The target is a yeast cell wall synthesis Kre9/Knh1-like N-terminal domain-containing protein from Botryosphaeriaceae.

Target sequence: MLVTKNFLLATLSAGLAAVARADDGPTANAVRVPGLHDIVPVGSPYEIKWDLTPFQGGTVSLTLLKGPSTNAVPYLSIVNGTENDGSYMWTPPTSIPDSNGDTGYGIMLVIDQNGAYQYTTQFGISNSQ

Starting antibody Fv, with VH and VL each numbered sequentially: VH: QVQLQESGPGLVAPSQSLSITCTVSGFSLARSHINWVRQPPGKGLEWLGMIYSPDLIAYNSALKSRLSISKDNSKSQVFLKMNSLHTDDTARYYCARFRGGGLDYWGQGTTLTVSS VL: DIVLTQSPASLSASVGETVTITCRASGNINGNLAWYQQKQGKSPQLLVYYASNLADGVPSRFSGSGSGTQYSLKINSLQPEDFGSYYCQHSYIIPWTFGGGTKLEIK

Structure prediction before any mutation:
Amino acid sequence: MLVTKNFLLATLSAGLAAVARADDGPTANAVRVPGLHDIVPVGSPYEIKWDLTPFQGGTVSLTLLKGPSTNAVPYLSIVNGTENDGSYMWTPPTSIPDSNGDTGYGIMLVIDQNGAYQYTTQFGISNSQ
Amino acid sequence: QVQLQESGPGLVAPSQSLSITCTVSGFSLARSHINWVRQPPGKGLEWLGMIYSPDLIAYNSALKSRLSISKDNSKSQVFLKMNSLHTDDTARYYCARFRGGGLDYWGQGTTLTVSS
Amino acid sequence: DIVLTQSPASLSASVGETVTITCRASGNINGNLAWYQQKQGKSPQLLVYYASNLADGVPSRFSGSGSGTQYSLKINSLQPEDFGSYYCQHSYIIPWTFGGGTKLEIK
């Protein structure tokens, strides 16, 4: 679950101290799955889930972030412009590096129509290859 | 109406640093994916990097040791800085907004010439 | 890094003809491909996003298709305003890259 979903943003906001602090912050729909310390295996369908409020309708884009909560960066696009219906079935590519644990990855959700965004908490990706 | 406009120094000597400003209007910069793209004279487009939030930034891998992207939402401005310029950095520099799978609005570009 | 190879690098065609430009990716980009038109001296303009969706205001004579590593832009019934350069671009994995471009000239 998204027990500490604002933790990733709070870490990024600490980095904002060196740059302008006028960012609106993460105001988009909460991403519930993956939750904190979940482990997502590559190569198999996995359901990403998010709330349908506060922003309803339209489309969302999901981006995989890579790195620790203090320095996560965009890594790859999961999907651009999927229906905002609270669910997307993702088969993580087998090229995604193993996280070696239950952190090291996050997902950013963007509401395409207005640009509002939200993050998951940190989770891991397992890749035995 | 959505608008982006680049401004920069025009002419810079080699080994110096570049600073280009992208000023936006007609949309929320705080909720926008801004990208930098350059085009050398007579050549194709090269992606330089993108910024979504002050801590969520990605760079062209070949250039990232020399690049810095930042933004000031209160001024509706995005900044591109590049160090250690060489003549190969001569190009037209664009900022562009990414939304919904494409770079849907572009500035008119500003030309940088790196010449001794 | 994913390399996008556009074919052809240039072509000549007459008004009224149909042309197809291709973009081959060195790895799967999962439909995360956009097409841009750039007229000489102007900024690029978005034509197609997510492989097959036309951007607002783009004439229906343009169409995009493809998946995986193979993508195409088709222009039916060429008009005088269609001559210029065309670029593909992926937004799948960092870093993002553009294809080398295709110059479409009037015959």
């Amino acid at each position: 679950m998204l027990v500490t979903k604002n933790f990733l943003l709070a870490t990024l906001s600490a980095g904002l101290a060196a740059v302008a602090r006028a960012d609106d912050g993460p105001t988009a729909n909460a991403v519930r799955v993956p939750g904190l310390h979940d482990i997502v295996p590559v190569g198999s369908p996995y359901e990403i889930k998010w709330d349908l409020t506060p922003f309803q309708g339209g489309t969302v884009s999901l981006t995989l972030l890579k790195g620790p909560s203090t320095n996560a960066v965009p890594y790859l696009s999961i999907v651009n412009g999927t229906e905002n219906d609270g669910s997307y079935m993702w088969t993580p590519p087998t090229s995604i590096p193993d996280s070696n644990g239950d952190t090291g990855y996050g997902i950013m959700l963007v509401i395409d129509q207005n640009g509002a965004y939200q993050y998951t908490t940190q989770f891991g990706i397992s890749n035995s290859q | 109406q959505v608008q982006l406009q680049e401004s920069g120094p025009g002419l810079v000597a080699p080994s110096q640093s570049l600073s280009i400003t992208c000023t936006v209007s007609g949309f929320s910069l705080a909720r926008s994916h801004i990208n930098w793209v350059r085009q050398p004279p007579g050549k194709g487009l090269e992606w330089l990097g993108m910024i979504y939030s002050p801590d969520l930034i990605a760079y062209n891998s070949a250039l990232k040791s020399r690049l810095s992207i930042s933004k000031d939402n209160s001024k509706s401005q995005v900044f591109l800085k590049m160090n250690s310029l060489h003549t190969d950095d001569t190009a037209r520099y664009y900022c562009a907004r990414f939304r919904g799978g494409g770079l849907d609005y572009w500035g008119q570009g500003t030309t940088l010439t790196v010449s001794s | 890094d994913i390399v996008l190879t556009q074919s052809p690098a240039s072509l000549s065609a007459s008004v009224g003809e149909t042309v197809t430009i291709t973009c081959r990716a060195s790895g799967n980009i999962n439909g995360n491909l956009a097409w841009y038109q750039q007229k000489q001296g102007k900024s690029p303009q978005l034509l197609v996003y997510y492989a097959s969706n036309l951007a607002d205001g783009v004439p229906s004579r343009f169409s995009g298709s493809g998946s995986g590593t193979q993508y195409s832009l088709k222009i039916n019934s060429l008009q005088p305003e269609d001559f210029g350069s065309y670029y593909c671009q992926h937004s799948y994995i960092i870093p993002w890259t553009f294809g080398g471009g295709t110059k479409l000239e009037i015959k």

Every structure and effect described here comes from computational prediction, and none has been measured.

The first step, VL Y92H, is predicted to make the binder much looser than the reference, which is the best design so far and at this point the starting one. VL Y92, in CDR-L3, rests against target S77 and forms a backbone-to-backbone hydrogen bond with it. Histidine keeps that bond but leans on target L76 instead. Since the bond survives, the loss probably comes from the side chain, whose ring is now smaller and more polar.

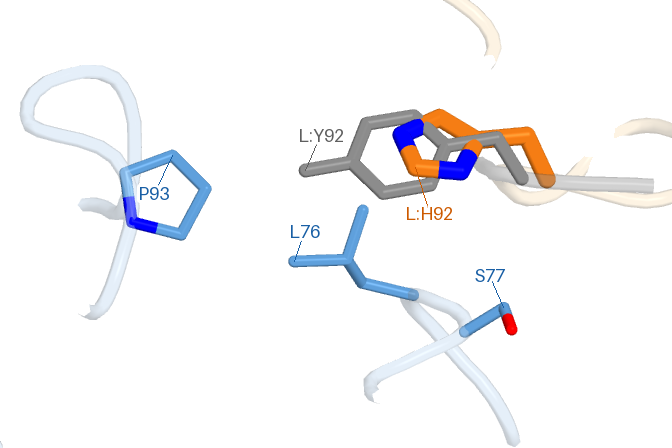
VL Y92H beside target L76, S77 and P93, with the old side chain in gray, the new one in orange and the target's residues in blue. Here and below, any dashes link polar atoms that lie close in one sampled model; the description keeps to bonds found in a majority of the models.

Carrying VL Y92K, the binder is predicted to be severely impaired in binding. No reliable placement on the target emerges, so there are no new contacts to compare with the old ones at S77. A flexible, charged chain is plausibly a poor substitute for a broad aromatic ring.

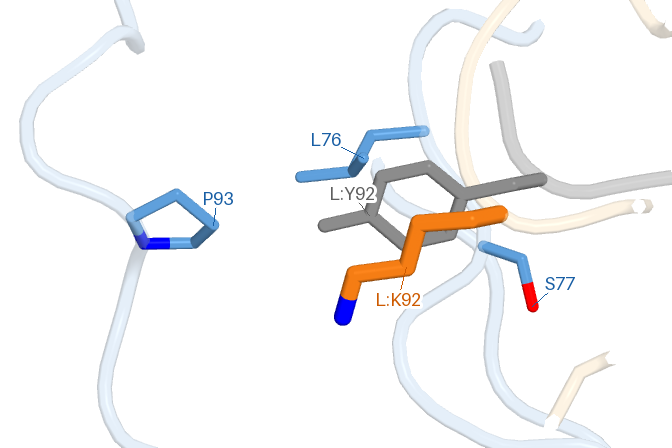
VL Y92K near target L76, S77 and P93.

VH A30N makes no real difference to predicted binding. The alanine, in CDR-H1, only grazes target D23, D24 and Y117. Asparagine reaches D24 and hydrogen-bonds to it, while neighboring VH R31 gains a hydrogen bond to target T27. Exposed polar groups already bond well to water, which may be why these additions bring no net gain. The alanine stays.

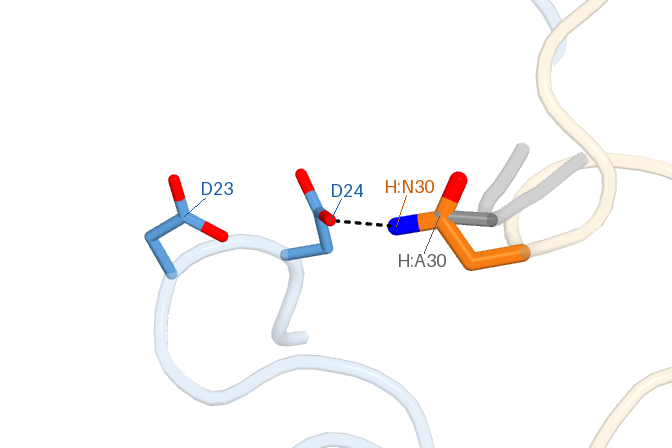
VH A30N next to target D23 and D24.

Following VL Y92I, predicted affinity for the target decreases sharply. The tyrosine's contacts with S77 give way to a complex that cannot be modelled with confidence. Isoleucine is hydrophobic, but branched and far from flat, so hydrophobicity alone does not seem to satisfy this position.

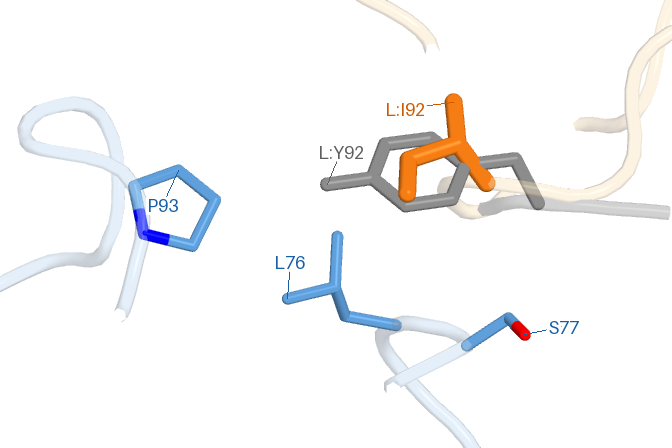
VL Y92I with target L76, S77 and P93.

VL Y92N is expected to weaken the complex. The backbone bond to target S77 persists, but the short amide does not pack against that residue as tyrosine does. Elsewhere, VH Y52 loses touch with target M108. Again, holding the main chain in place appears insufficient without the ring.

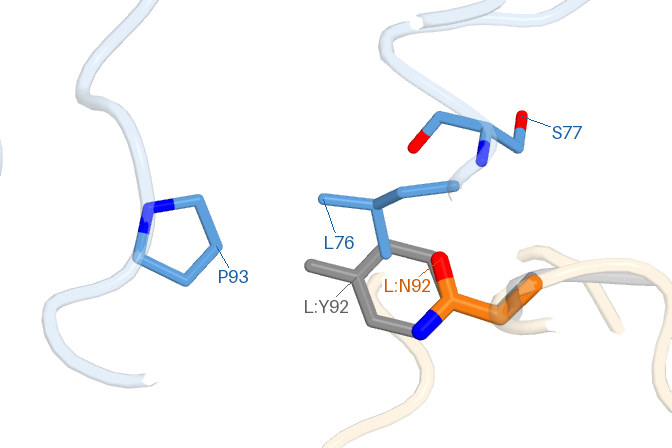
VL Y92N alongside target L76, S77 and P93.

VL Y92M, as modelled, makes the binder looser than the reference. Like histidine, methionine keeps the backbone bond to S77 and shifts its packing to L76. The contacts do not explain why it suffers less than histidine does. Aromatic, charged, branched, polar and flexible nonpolar replacements all fall short, which suggests that tyrosine's particular size and shape matter here. VL Y92 is retained.

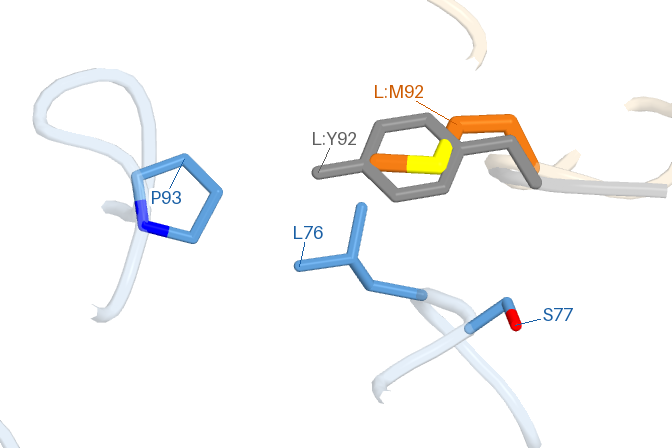
VL Y92M and target L76, S77 and P93.

With VL I94L, the binder is predicted to be greatly impaired in binding. VL I94, also in CDR-L3, lies against P74 and Y75 in a target strand and shares a backbone hydrogen bond with Y75. The leucine variant yields no dependable binding geometry. The two side chains are isomers, but isoleucine branches at the beta carbon and favors an extended backbone, which may help the loop pair with the strand.

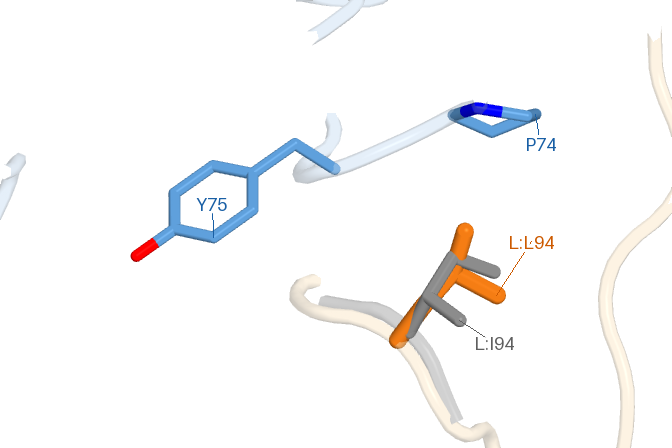
VL I94L by target P74 and Y75.

VH G100L is predicted to improve binding. Glycine at this CDR-H3 position makes no lasting contact with the target, whereas leucine settles against target D112. Meanwhile the packing of VL Y92 moves from S77 to L76. Leucine cannot pair with the aspartate's charge, so the benefit presumably comes from covering unused surface, and perhaps from restraining a flexible loop. This design becomes the reference.

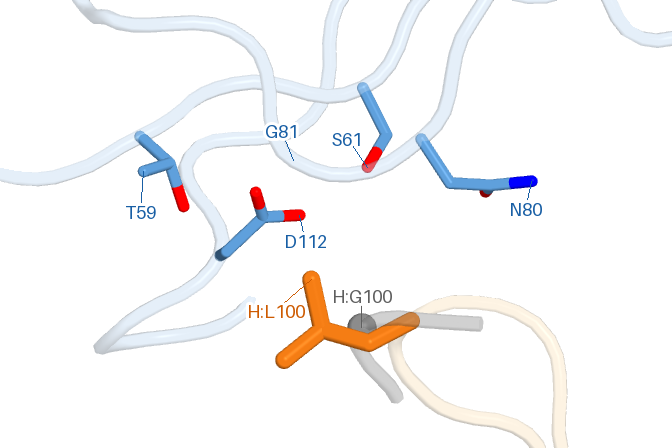
VH G100L among target T59, S61, N80, G81 and D112.

After VH P54R + VH I57F + VL N32V + VL Y92R, predicted affinity decreases steeply, and the binder finds no trustworthy position on the target. In the reference, VH P54 only brushes target D23, and VH I57 lightly touches V73 and P74. The VL positions are more engaged: N32 hydrogen-bonds to target S77 and N80, and Y92 contacts L76 and S77. Valine has no side-chain group for such hydrogen bonds, and losing the tyrosine has been costly every time. Both are suspects, but the blame cannot be assigned among simultaneous replacements.

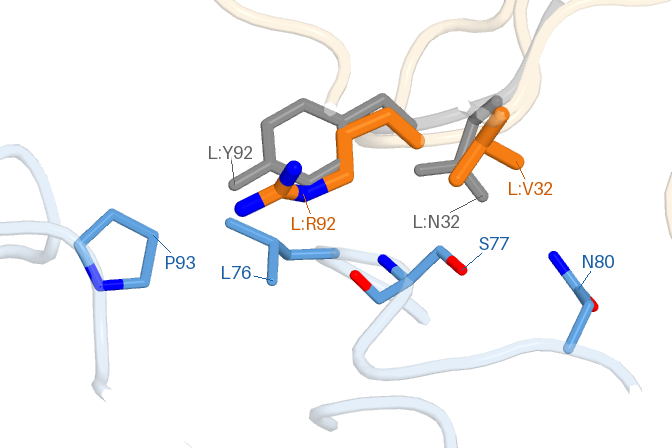
VL Y92R and VL N32V, laid onto the earlier design's pose, with target L76, S77, N80 and P93.

VH Y52L is expected to strengthen the complex. In the reference, this CDR-H2 tyrosine sits against target P74 and M108. Leucine keeps only P74, but nearby VH P54 now meets target M108, Y117 and Y119. The smaller side chain seems to let the loop settle, bringing the proline ring onto a patch of methionine and aromatic side chains. A replacement can thus pay off through its neighbors. VH L52 joins VH L100 in the reference.

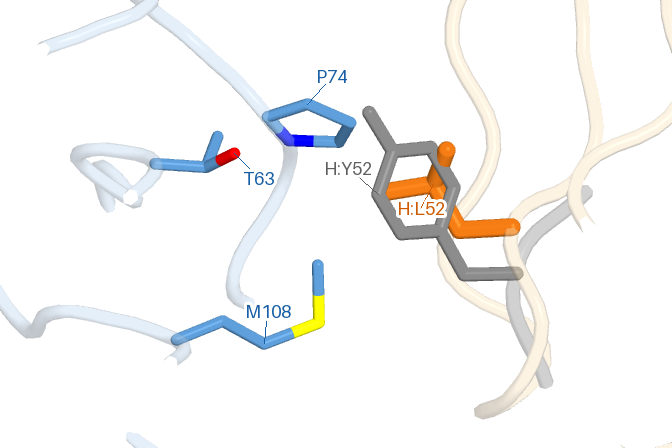
VH Y52L near target T63, P74 and M108.

VH H33W is predicted to leave the binder neither tighter nor looser. The CDR-H1 histidine scarcely reaches target M108 and V110, while the larger tryptophan presses on P74 and M108, and the binder shifts on the target. VH L52 moves from P74 to Y117, and VH D55 gains contact with target T70 and a backbone hydrogen bond to A72. However, VH P54 lets go of M108 and Y117. Gains and losses apparently cancel, and the reference is unchanged.

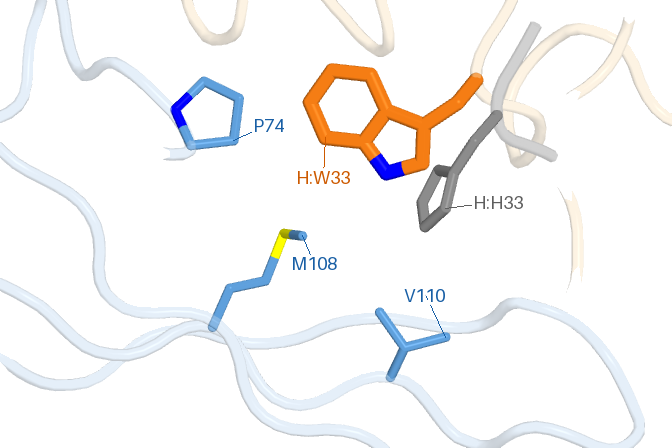
VH H33W with target P74, M108 and V110.

Carrying VH P54Q, the binder is predicted to bind far less well. Glutamine touches the same target residues as proline, M108, Y117 and Y119, and VL I94 slips off P74. These contacts hardly account for so large a drop. Proline's rigidity may hold CDR-H2 in shape, or a polar amide may be ill suited to this largely nonpolar patch.

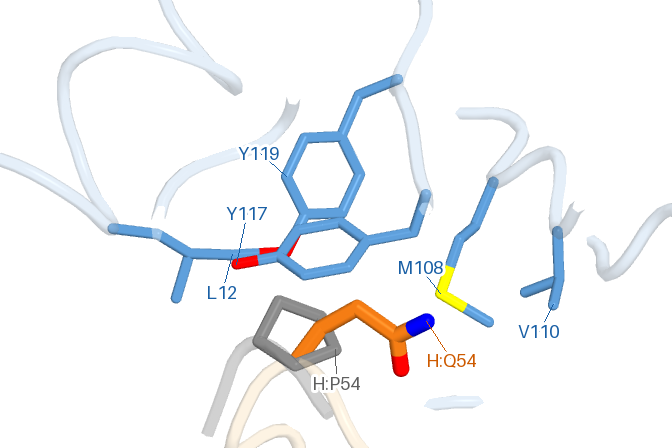
VH P54Q amid target L12, M108, V110, Y117 and Y119.

VH H33W + VH L52F + VH F98T + VH R99F is predicted to improve binding. VH W33 rests on target P74, which the histidine does not reach, and VH F52 leaves P74 for M108 and Y117. VH P54 withdraws from M108, Y117 and Y119, while VH D55 forms a backbone hydrogen bond with target A72 and VH L56 also closes onto A72. In CDR-H3, VH T98 gives up the phenylalanine's faint contact with target N80. VH F99 merely skims D112, whose backbone the arginine hydrogen-bonds to in the reference.

One reading is that the aromatic rings at VH 33 and 52 divide the nonpolar surface between them. Tryptophan alone is neutral in the earlier step, so at least one of its companions is needed, but none is tested separately, and the CDR-H3 replacements could act through loop shape. The whole set is carried into the reference.

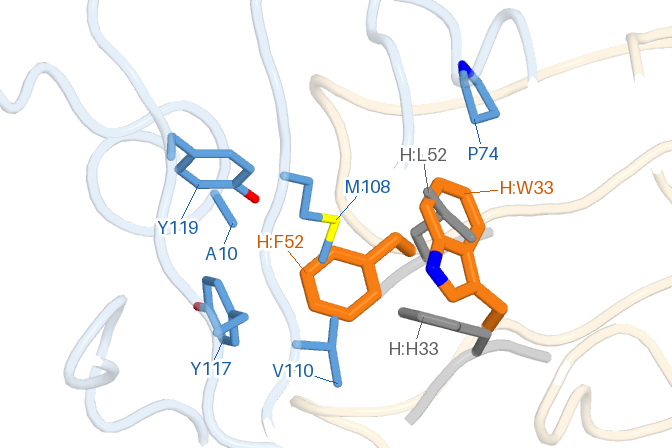
VH L52F and VH H33W with target A10, P74, M108, V110, Y117 and Y119.

Following VH L56I, predicted affinity is maintained. The CDR-H2 leucine nestles against target L65, A72 and V73, and isoleucine keeps L65 while trading the others for P74 and Y119. VH W33 picks up M108, VH L100 picks up N80, and VL I94 loses P74. Unlike VL 94, this position accepts either isomer, perhaps because the broad hydrophobic surface offers more than one fit. Leucine is kept.

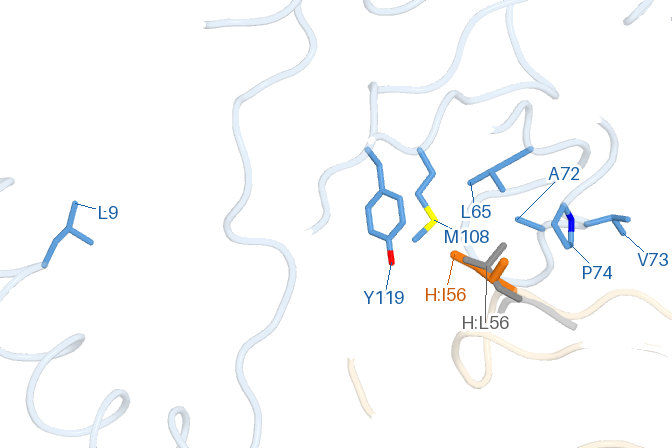
VH L56I surrounded by target L9, L65, A72, V73, P74, M108 and Y119.

VH R31K is expected to leave the complex about as stable as before. The CDR-H1 arginine forms a salt bridge with target D24, hydrogen-bonds to the backbone of N114, and lies along G115, A116 and Y117. Lysine retains only the G115 contact. Elsewhere VH W33 gains M108 and VL I94 loses P74. The arginine's network may be worth less than it looks, as is common for exposed salt bridges, or the positive charge that both residues carry may suffice. Arginine remains.

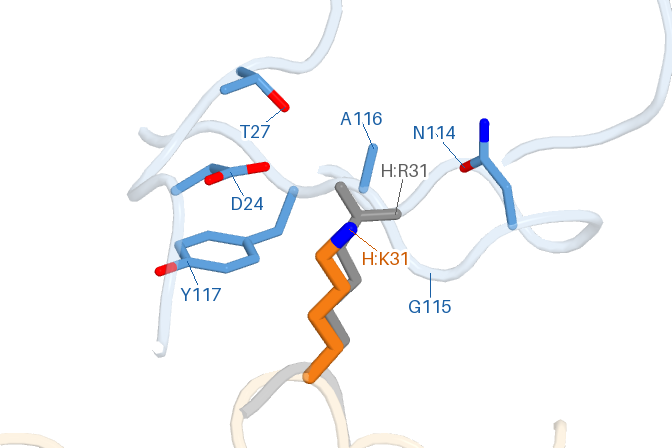
VH R31K beside target D24, T27, N114, G115, A116 and Y117.

VH F99Y + VH G101Y + VL N32H + VL I93H is predicted to make the binder far looser than the reference, and no credible complex is obtained. Beforehand, VH F99 and VH G101 lie only lightly against target D112 and N80, respectively. VL N32 hydrogen-bonds to S77 and N80, and VL I93 covers Y75 and L76. New rings at VH 101 and VL 32 could crowd the area around N80, and histidine at VL 93 puts a polar group on a hydrophobic contact. Their separate effects are unknown, and none is kept.

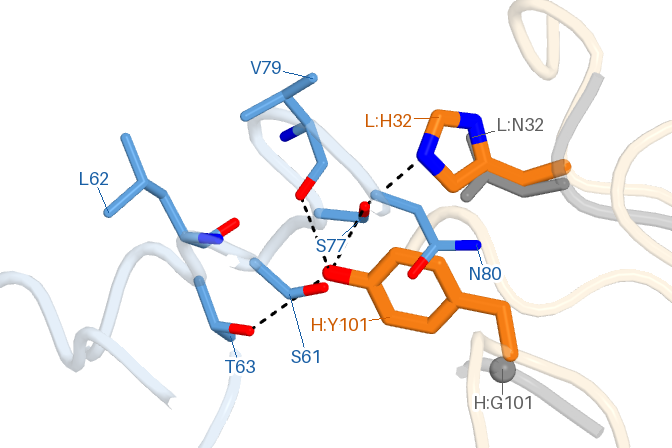
VL N32H and VH G101Y near target S61, L62, T63, S77, V79 and N80.

The best design overall therefore carries VH H33W + VH Y52F + VH F98T + VH R99F + VH G100L, with VL unchanged. It is predicted to bind far better than the starting design, and its interface is modelled with confidence.

Final sequence: VH: QVQLQESGPGLVAPSQSLSITCTVSGFSLARSWINWVRQPPGKGLEWLGMIFSPDLIAYNSALKSRLSISKDNSKSQVFLKMNSLHTDDTARYYCARTFLGGLDYWGQGTTLTVSS VL: DIVLTQSPASLSASVGETVTITCRASGNINGNLAWYQQKQGKSPQLLVYYASNLADGVPSRFSGSGSGTQYSLKINSLQPEDFGSYYCQHSYIIPWTFGGGTKLEIK

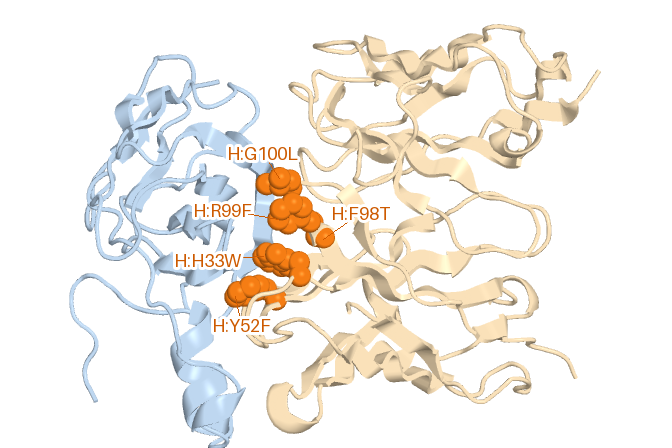
The whole final complex, with the target in pale blue, the binder in pale orange and the side chains that differ from the start as orange spheres.

The predictions favor a binder that pairs CDR-L3 with the target strand running from V73 to S77. That means tyrosine at VL 92 and isoleucine at VL 94, whose backbones bond to S77 and Y75. Every replacement tried at these positions is unfavorable, even the seemingly conservative ones. Hydrophobic VL I93 over Y75 and L76, and hydrogen-bonding VL N32 at S77 and N80, also look worth preserving, although they are changed only in combinations.

On VH, the predictions favor nonpolar side chains over target L65, V73, P74, M108 and Y117. Leucine is preferred to tyrosine at VH 52, and phenylalanine there does well with tryptophan at VH 33, at least alongside VH T98 and VH F99. Proline is preferred to glutamine at VH 54, either leucine or isoleucine serves at VH 56, and leucine at VH 100 usefully reaches target D112. Extra hydrogen bonds near target D24 bring no predicted gain, and VH 31 accepts arginine or lysine. The moves to avoid are disturbing the VL contacts along the strand and giving up the proline in CDR-H2.